Design review of a nanobody against a putative Methanothrix N-acetyltransferase

The starting design is a nanobody (VHH) that lays its CDR3 across a putative N-acetyltransferase from unclassified Methanothrix, with CDR2 alongside. All structures and outcomes here are predictions, with no measured affinities behind them.

Target: MTPCSREFSVRQARLSDLPSLMEIEAQCFPEETAFPQGMFVFLIRNARTLVAFKHTGELAGFIIGYPSGRTGIIYTLDVAPIFRRRGLATLLLSSLEVELGRCGARRFRLEAARDDPVARHLYRQAGYVEKEALRDYYGPGRWAVRMWKEALP

Starting design: QVQLVETGGGLVQPGGSLRLSCTASGFTIEDYIMNWVRQAPGKGLEWLSGIFNEFGFIYYADSVKGRFTISRDNAKNTLYLQMNSLQPDDTAVYFCAKQPPFRPSLWGRETEVIWGQGTQVTVSS

Here is the predicted structure of the unmutated complex.
């Protein structure tokens, strides 16, 4: 096995990462749904924002979550297209779960598009269980599933 | 039916204040990222501020930080933008926008932002 941790590392985001985060966001989401700069500044300062990077310094992806009481909530997970299918999503997710657990989370929650079988499969493999359907969450007819995972000390 | 209706725009002198309202129907605003976005004539969209319910977090664009204040009244299902110290370059159509708060989609699966029809703000002498 060639785990992506040999090629990539994970750390907390810094404000200096902002141009790279916005570039990755633009590669992942259309302009009208992409998070704006002010939101990223807030999330870097106030949420748990982790970046995956090559040892040469290039950022490959990021994940954002927040410890809401005993629930760790995953906001977004972005992997730049050229770095996909290398285990980065799994690496970022597990790293964030560790971080949220250190902040007191006893369980994790996320939402994925019901019509996104790739994301749903990844989260099931990571131990998430689908629990609730959320009508029209992503737009008319575009449902989400809410998924949960218990954190273990 | 999901609908956003902005009100409160108008003509104001430089240095003046306005309060915009955005009343939502067909969904509960506290479940989503709610944003104020403006478009000046001939310009692209400028995302000004947003509020996200579960954590109470608020962001502001640098261009409006310290002058504009976003807030909401969940009982009235209404989003507000208090705009102070208005200047001519704040002249724009102002929209509220509903955005899903959580998108751990790996591959940029399409999400939908729902827009209001906008309210005109004009700052001139």
């Amino acid at each position: 096995m060639t785990p992506c941790s040999r090629e990539f590392s994970v750390r907390q985001a810094r404000l200096s990462d902002l141009p790279s985060l916005m570039e990755i966001e633009a590669q992942c989401f259309p302009e009208e749904t992409a998070f704006p700069q002010g939101m990223f500044v807030f999330l870097i300062r106030n949420a748990r924002t982790l970046v995956a990077f090559k040892h040469t310094g290039e950022l490959a992806g990021f994940i954002i979550g927040y410890p809401s009481g005993r629930t760790g909530i995953i906001y977004t997970l972005d992997v730049a297209p050229i770095f996909r299918r290398r285990g980065l999503a799994t690496l970022l997710l597990s790293s964030l779960e560790v971080e949220l657990g250190r902040c007191g989370a006893r369980r994790f929650r996320l939402e994925a598009a019901r019509d996104d079988p790739v994301a749903r499969h990844l989260y099931r493999q990571a131990g998430y269980v689908e629990k609730e359907a959320l009508r029209d969450y992503y737009g008319p007819g575009r449902w989400a599933v809410r998924m949960w995972k218990e954190a273990l000390p | 039916q999901v609908q956003l209706v902005e009100t409160g725009g108008g003509l104001v002198q430089p240095g003046g204040s306005l309060r915009l309202s955005c009343t939502a129907s067909g969904f509960t605003i506290e479940d989503y990222i709610m944003n104020w976005v403006r478009q000046a004539p001939g310009k692209g969209l400028e995302w000004l501020s947003g509020i996200f319910n579960e954590f109470g977090f608020i962001y502001y664009a640098d261009s409006v930080k310290g002058r504009f204040t976003i807030s909401r009244d969940n009982a009235k299902n209404t989003l507000y933008l208090q705009m102070n110290s208005l200047q001519p370059d704040d002249t724009a159509v102002y929209f509220c926008a509903k955005q899903p708060p959580f998108r751990p989609s790996l591959w940029g699966r399409e999400t939908e932002v729902i827009w209001g029809q906008g309210t005109q703000v004009t700052v001139s002498s």

Numbering is sequential along each chain, not by an antibody scheme, and residues belong to the binder unless marked as the target's. CDR2 rests on strands around target Y66 and Y75 and the helix bearing target M39 and F42. In CDR3, R103 forms a salt bridge with target E25, lies against target F29 and F35, and hydrogen-bonds with target T33, Y75 and T76. Each variant is compared with the parent sequence, the best design so far.

The first variant is N35H+F55L+R103Y. N35 grazes target M39, F55 covers target Y66, S68, I73 and Y75, and R103 pairs with target E25. It scores below the parent sequence. L55 keeps only target Y66 and Y75, while Y103 turns to target A113, D116 and Y138. Losing the arginine's network is a likely cost.

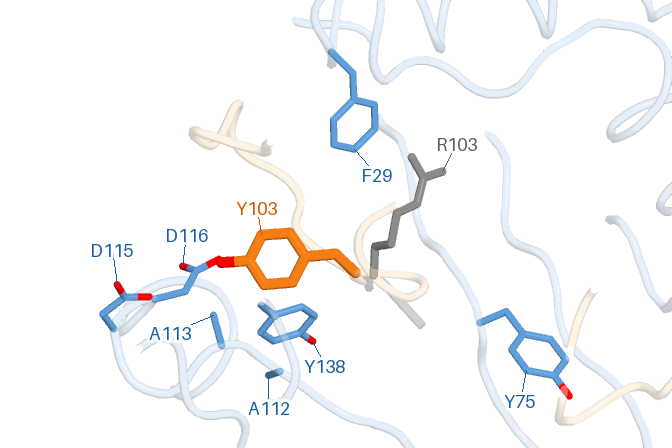
R103Y near target F29, D116 and Y138, with the old side chain gray, the new one orange and target residues blue. Each close-up shows one of several predicted models, with close polar atoms joined by dashes; the text follows the consensus of the predictions, so the two can differ.

F55V+P100M+R103E alters F55 and R103 again, along with P100, which leans on target Y137 and Y138. It underperforms badly in silico. No reliable pose emerges, though a glutamate could plausibly be repelled by target E25.

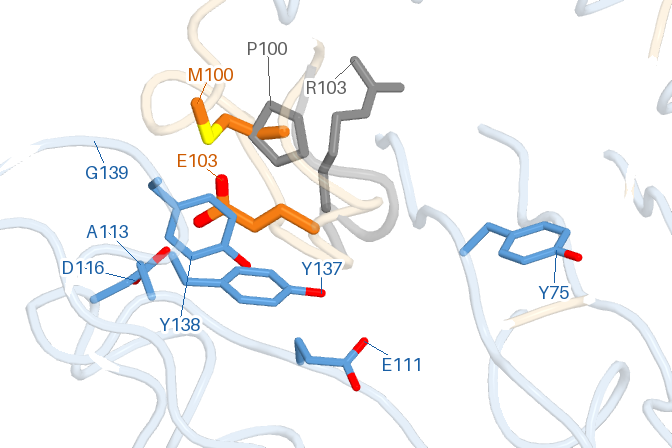
R103E and P100M with target Y75, Y137 and Y138.

In D31E+F55P+F102Y+P104A, D31 has no lasting contact, F55 and F102 share target I73 and Y75, and P104 meets target L110, E111 and Y123. The variant scores above the parent sequence and replaces it. A104 has the amide hydrogen that proline lacks and bonds to the backbone of target E111. The Y102 backbone bonds to target Y138, and as P55 retreats to target Y66, E54 gains target S68, I73 and Y75. The added hydrogen bonds may help, but no change is isolated.

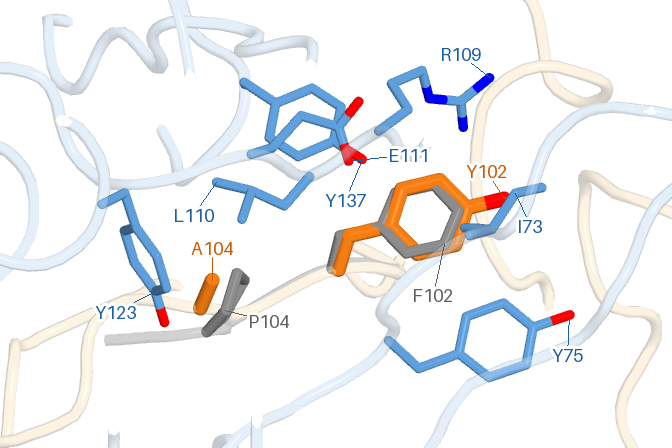
P104A and F102Y with target Y75, E111 and Y123.

E110G removes a side chain that forms a salt bridge with target R142. The change is predicted to be harmless but brings no gain, and is not kept. G110 only brushes target Y138 and R142, while E112 picks up target G139, suggesting that this bridge is dispensable.

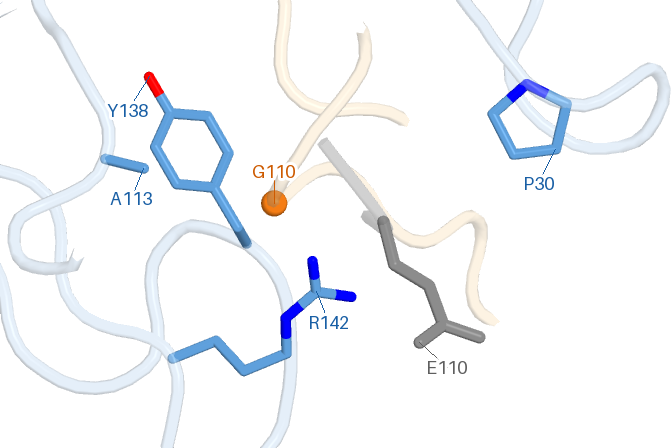
E110G with target Y138 and R142.

P101V+Y102V+R103V+S105V replaces residues touching target Y137, Y75, E25 and D116, respectively. This combination underperforms in silico. The valines make only glancing contacts, probably because they are too short and nonpolar to replace the aromatic packing and side-chain hydrogen bonds.

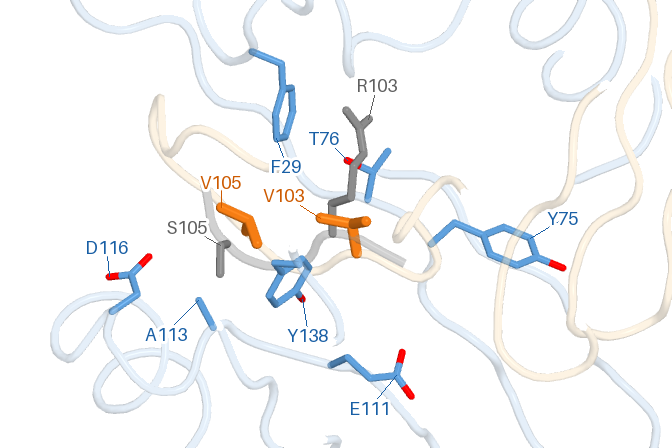
R103V and S105V with target Y75, T76 and D116.

Next is Y32T+Y59F+P100A+L106V. Y32 and P100 share target Y137, Y59 lies along target G38, M39 and F42, and L106 reaches target L77 and A89. The set is predicted to be harmful. F59 and A100 keep their partners, but T32 loses target Y137 and V106 retains only target A89, so shortening those two side chains is the likelier cause.

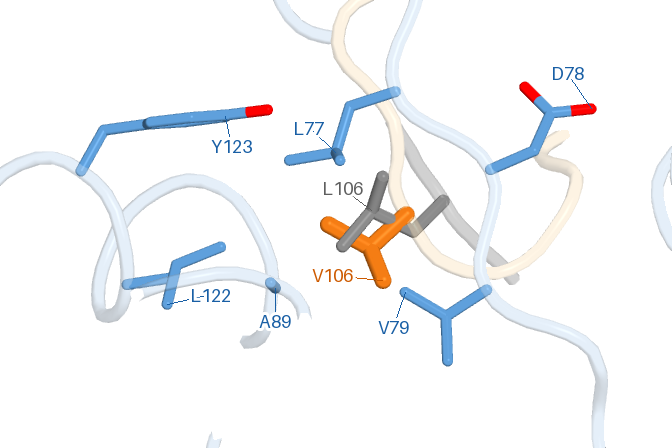
L106V with target L77, A89 and L122.

For I58M+P100I+A104H+E112L, I58 starts out skimming target F42, P100 rests on target Y137 and Y138, and A104 and E112 make backbone bonds to target E111 and Y138, respectively. The result scores below the parent sequence. M58 and I100 keep their contacts, but both backbone bonds vanish. H104 now presses on target A112 and Y123, and its bulk may displace the loop.

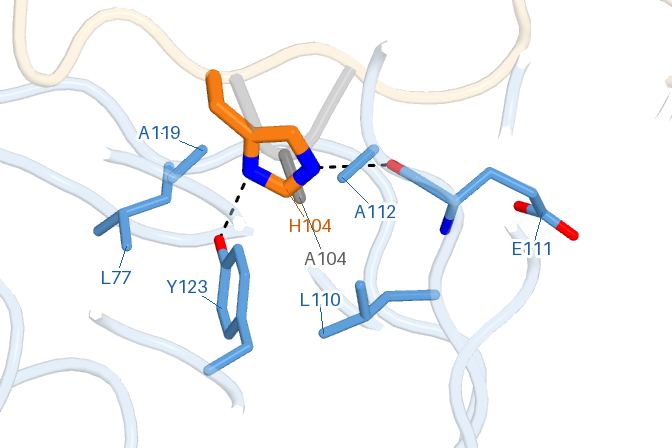
A104H with target E111, A112 and Y123.

P101W+Y102D+L106W+E112W changes residues that meet target Y137, Y75, L77 and Y138, in that order. In silico, it underperforms. W101 takes over target I73 and Y75, but D102 brings a negative charge beside target E111, and W106 loses target L77 and A89. Repulsion and lost leucine packing could each contribute.

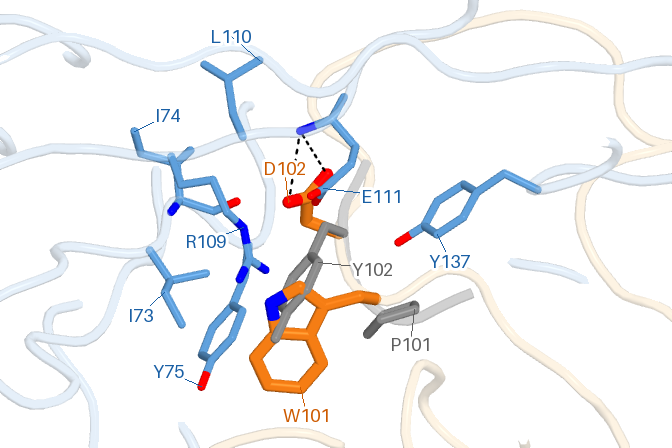
Y102D and P101W with target I73, Y75 and E111.

I58L+P101R+R103S involves a light touch on target F42, the proline against target Y137 and the arginine paired with target E25. These changes are predicted to be harmful. R101 engages target Y137 and Y138, while S103 cannot reach target E25, F29 or F35. A nearby arginine apparently does not substitute for R103.

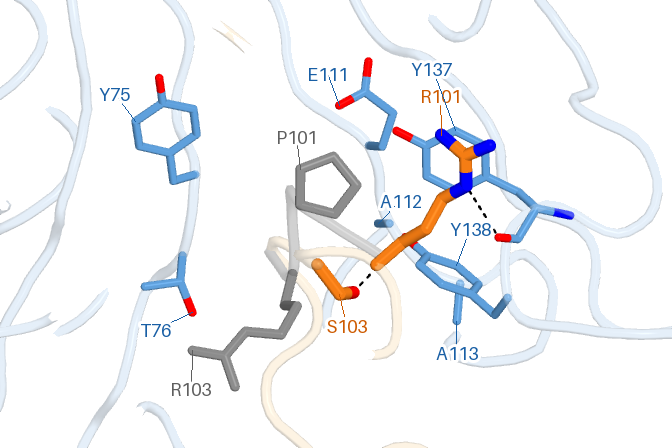
R103S and P101R with target T76, Y137 and Y138.

T111I replaces a threonine that hydrogen-bonds to target T33 and sits against target T33 and Y138. It outperforms the parent sequence in silico and is carried forward. I111 keeps both neighbors and bonds to target T33 through its backbone. R103 gains target Y138 and L106 gains target D116 and A119, although E54 and S105 lose polar contacts. A larger nonpolar side chain probably suits the space beside the tyrosine ring.

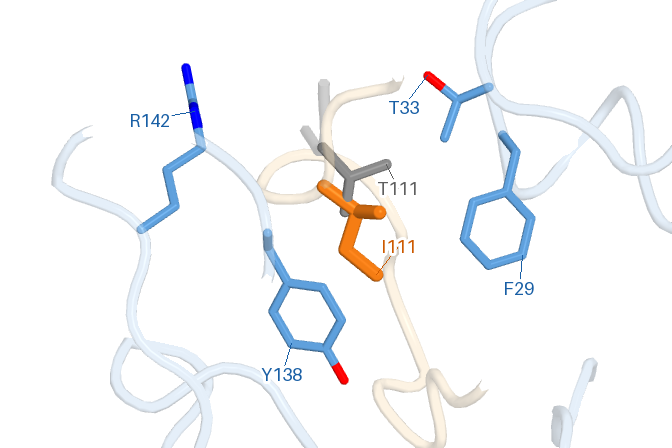
T111I with target F29, T33 and Y138.

In F52D+E110G+E112V, F52 starts among target M39, F42, L43 and Y75, and both glutamates pair with target R142. The variant scores below the parent sequence. D52 merely grazes target Y75, and both salt bridges go. Since E110G alone appears tolerable, a charge in the hydrophobic patch or the loss of both bridges is the likelier cause.

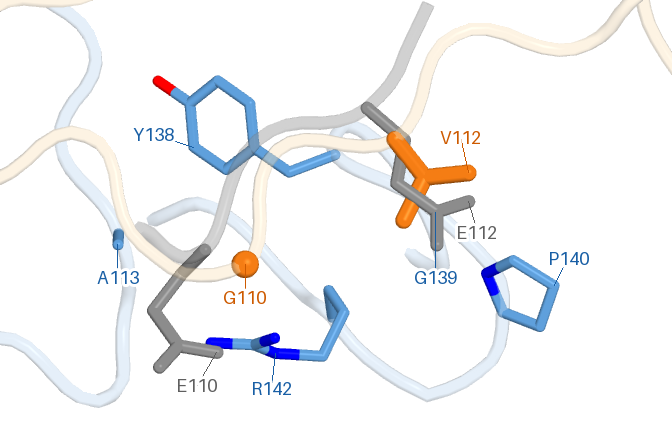
E112V and E110G with target Y138, G139 and R142.

F57L+R103S+G108A alters a ring on target F42 and Y66, the arginine at target E25, and a glycine bonded to the backbone of target C28. It is predicted to be very harmful. L57 keeps its partners, but S103 retains only its backbone bonds to target Y75 and T76, and A108 loses its bond. Both CDR3 losses probably matter.

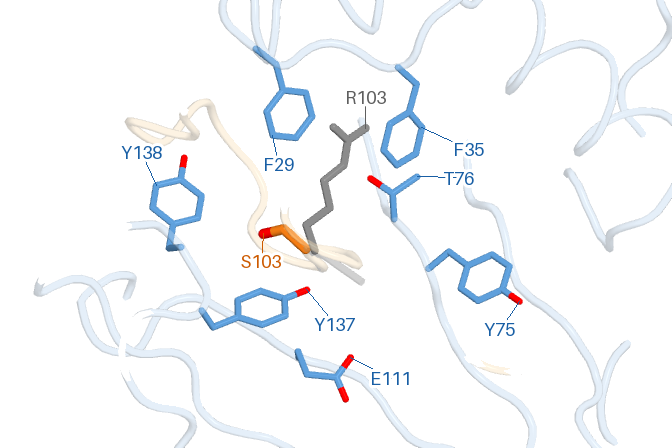
R103S with target F29, F35, Y75 and T76.

F52K+P55I+S105R+E110L changes residues contacting target M39, Y66, A113 and R142, respectively. It scores far below the parent sequence. Without a dependable pose, contacts cannot explain this, although lysine seems ill suited to the hydrophobic surroundings of F52.

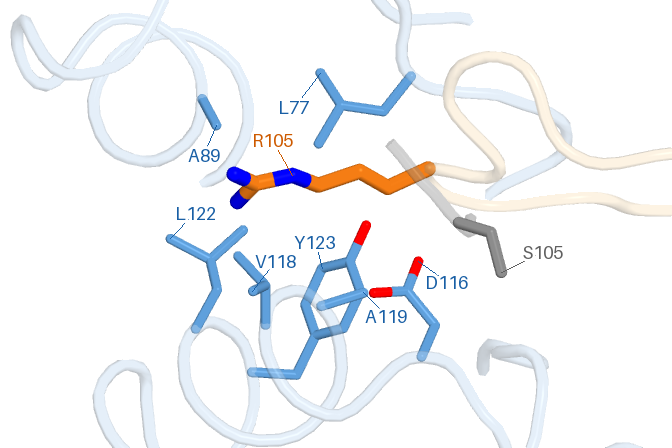
S105R with target L77, D116 and Y123.

Y102F+A104P+E110G restores two starting residues and trims the glutamate at target R142. Y102 lies on target I73 and Y75, and A104 bonds to the backbone of target E111. The combination underperforms in silico. F102 keeps its packing and P104 packs more widely, but that backbone bond and the E110 salt bridge disappear. This fits a preference for a free amide at position 104, without proving it.

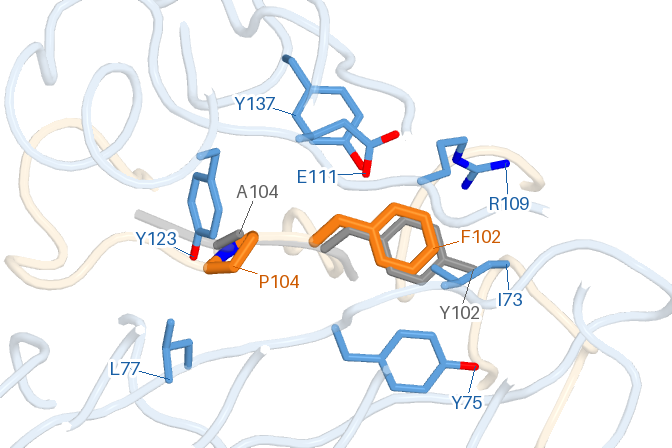
A104P and Y102F with target Y75, E111 and Y123.

Y32E+R103N+E112V replaces the ring against target Y137 and the salt-bridge partners of target E25 and R142. Here the predicted harm is large. E32 has no lasting contact, V112 keeps only its backbone bond, and N103 holds target Y75 and T76 but turns toward target E111 and Y138. A short neutral side chain seems unable to stand in for arginine, though the other losses may contribute.

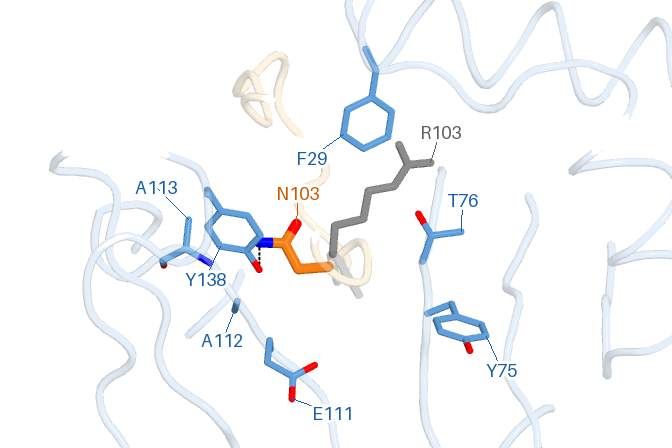
R103N with target Y75, T76, E111 and Y138.

In I33L+N53P+P100A, I33 touches target M39, N53 has no steady partner, and P100 rests on target Y137 and Y138. The variant scores far above the parent sequence and replaces it. The changed positions keep the same contacts, while E54 settles against target Y66 and Y75 and hydrogen-bonds to the latter through its side chain. P53 may shape CDR2 favorably, but contacts do not fully explain so large a gain. P100A also appears in an underperforming variant, and no change can take sole credit.

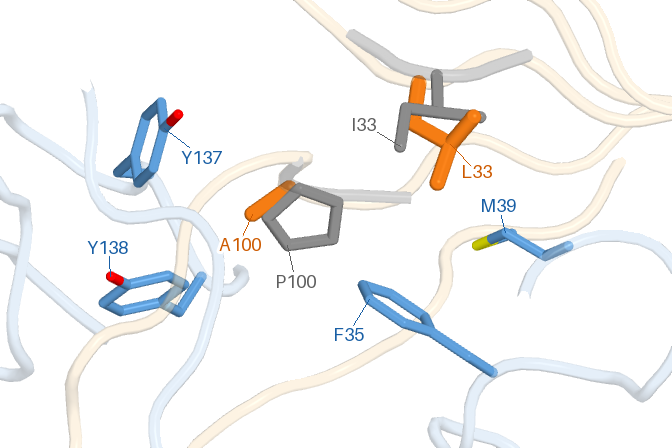
P100A and I33L with target M39, Y137 and Y138.

The best design carries D31E+I33L+N53P+F55P+P100A+F102Y+P104A+T111I. It scores far above the start and has a confidently modelled interface.

Final design: QVQLVETGGGLVQPGGSLRLSCTASGFTIEEYLMNWVRQAPGKGLEWLSGIFPEPGFIYYADSVKGRFTISRDNAKNTLYLQMNSLQPDDTAVYFCAKQAPYRASLWGREIEVIWGQGTQVTVSS

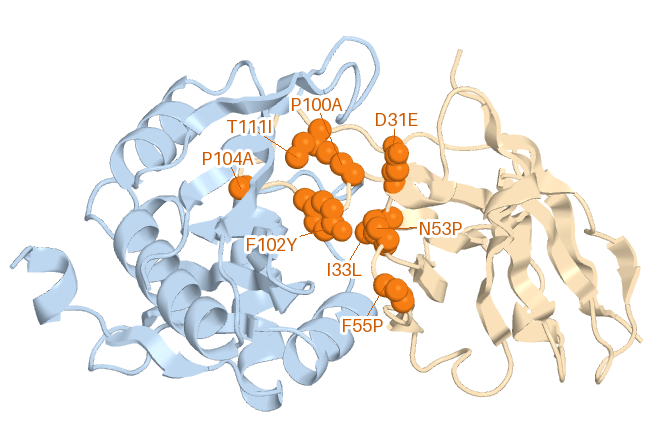
The whole final complex, with the target pale blue, the binder pale orange and side chains that differ from the start as orange spheres.

The predictions favor a CDR3 anchored by R103, whose length and charge let it pack against target F29 and F35 while reaching target E25. Every variant replacing it underperforms, though always with other changes present. Around it, they favor an aromatic at 102, a small residue at 104 able to bond to the backbone of target E111, leucine at 106 against target L77, and isoleucine at 111 beside target Y138, the only gain traced to a single change. E110 appears expendable while E112 remains.

Outside CDR3, they favor Y32 on target Y137 and hydrophobic cover from L33, F52, F57 and Y59 over the patch around target M39, F42 and Y75, with prolines flanking E54. They argue against charge at 52, acid at 102 or 103, histidine or proline at 104, and shrinking or enlarging L106, all inferred from combined changes.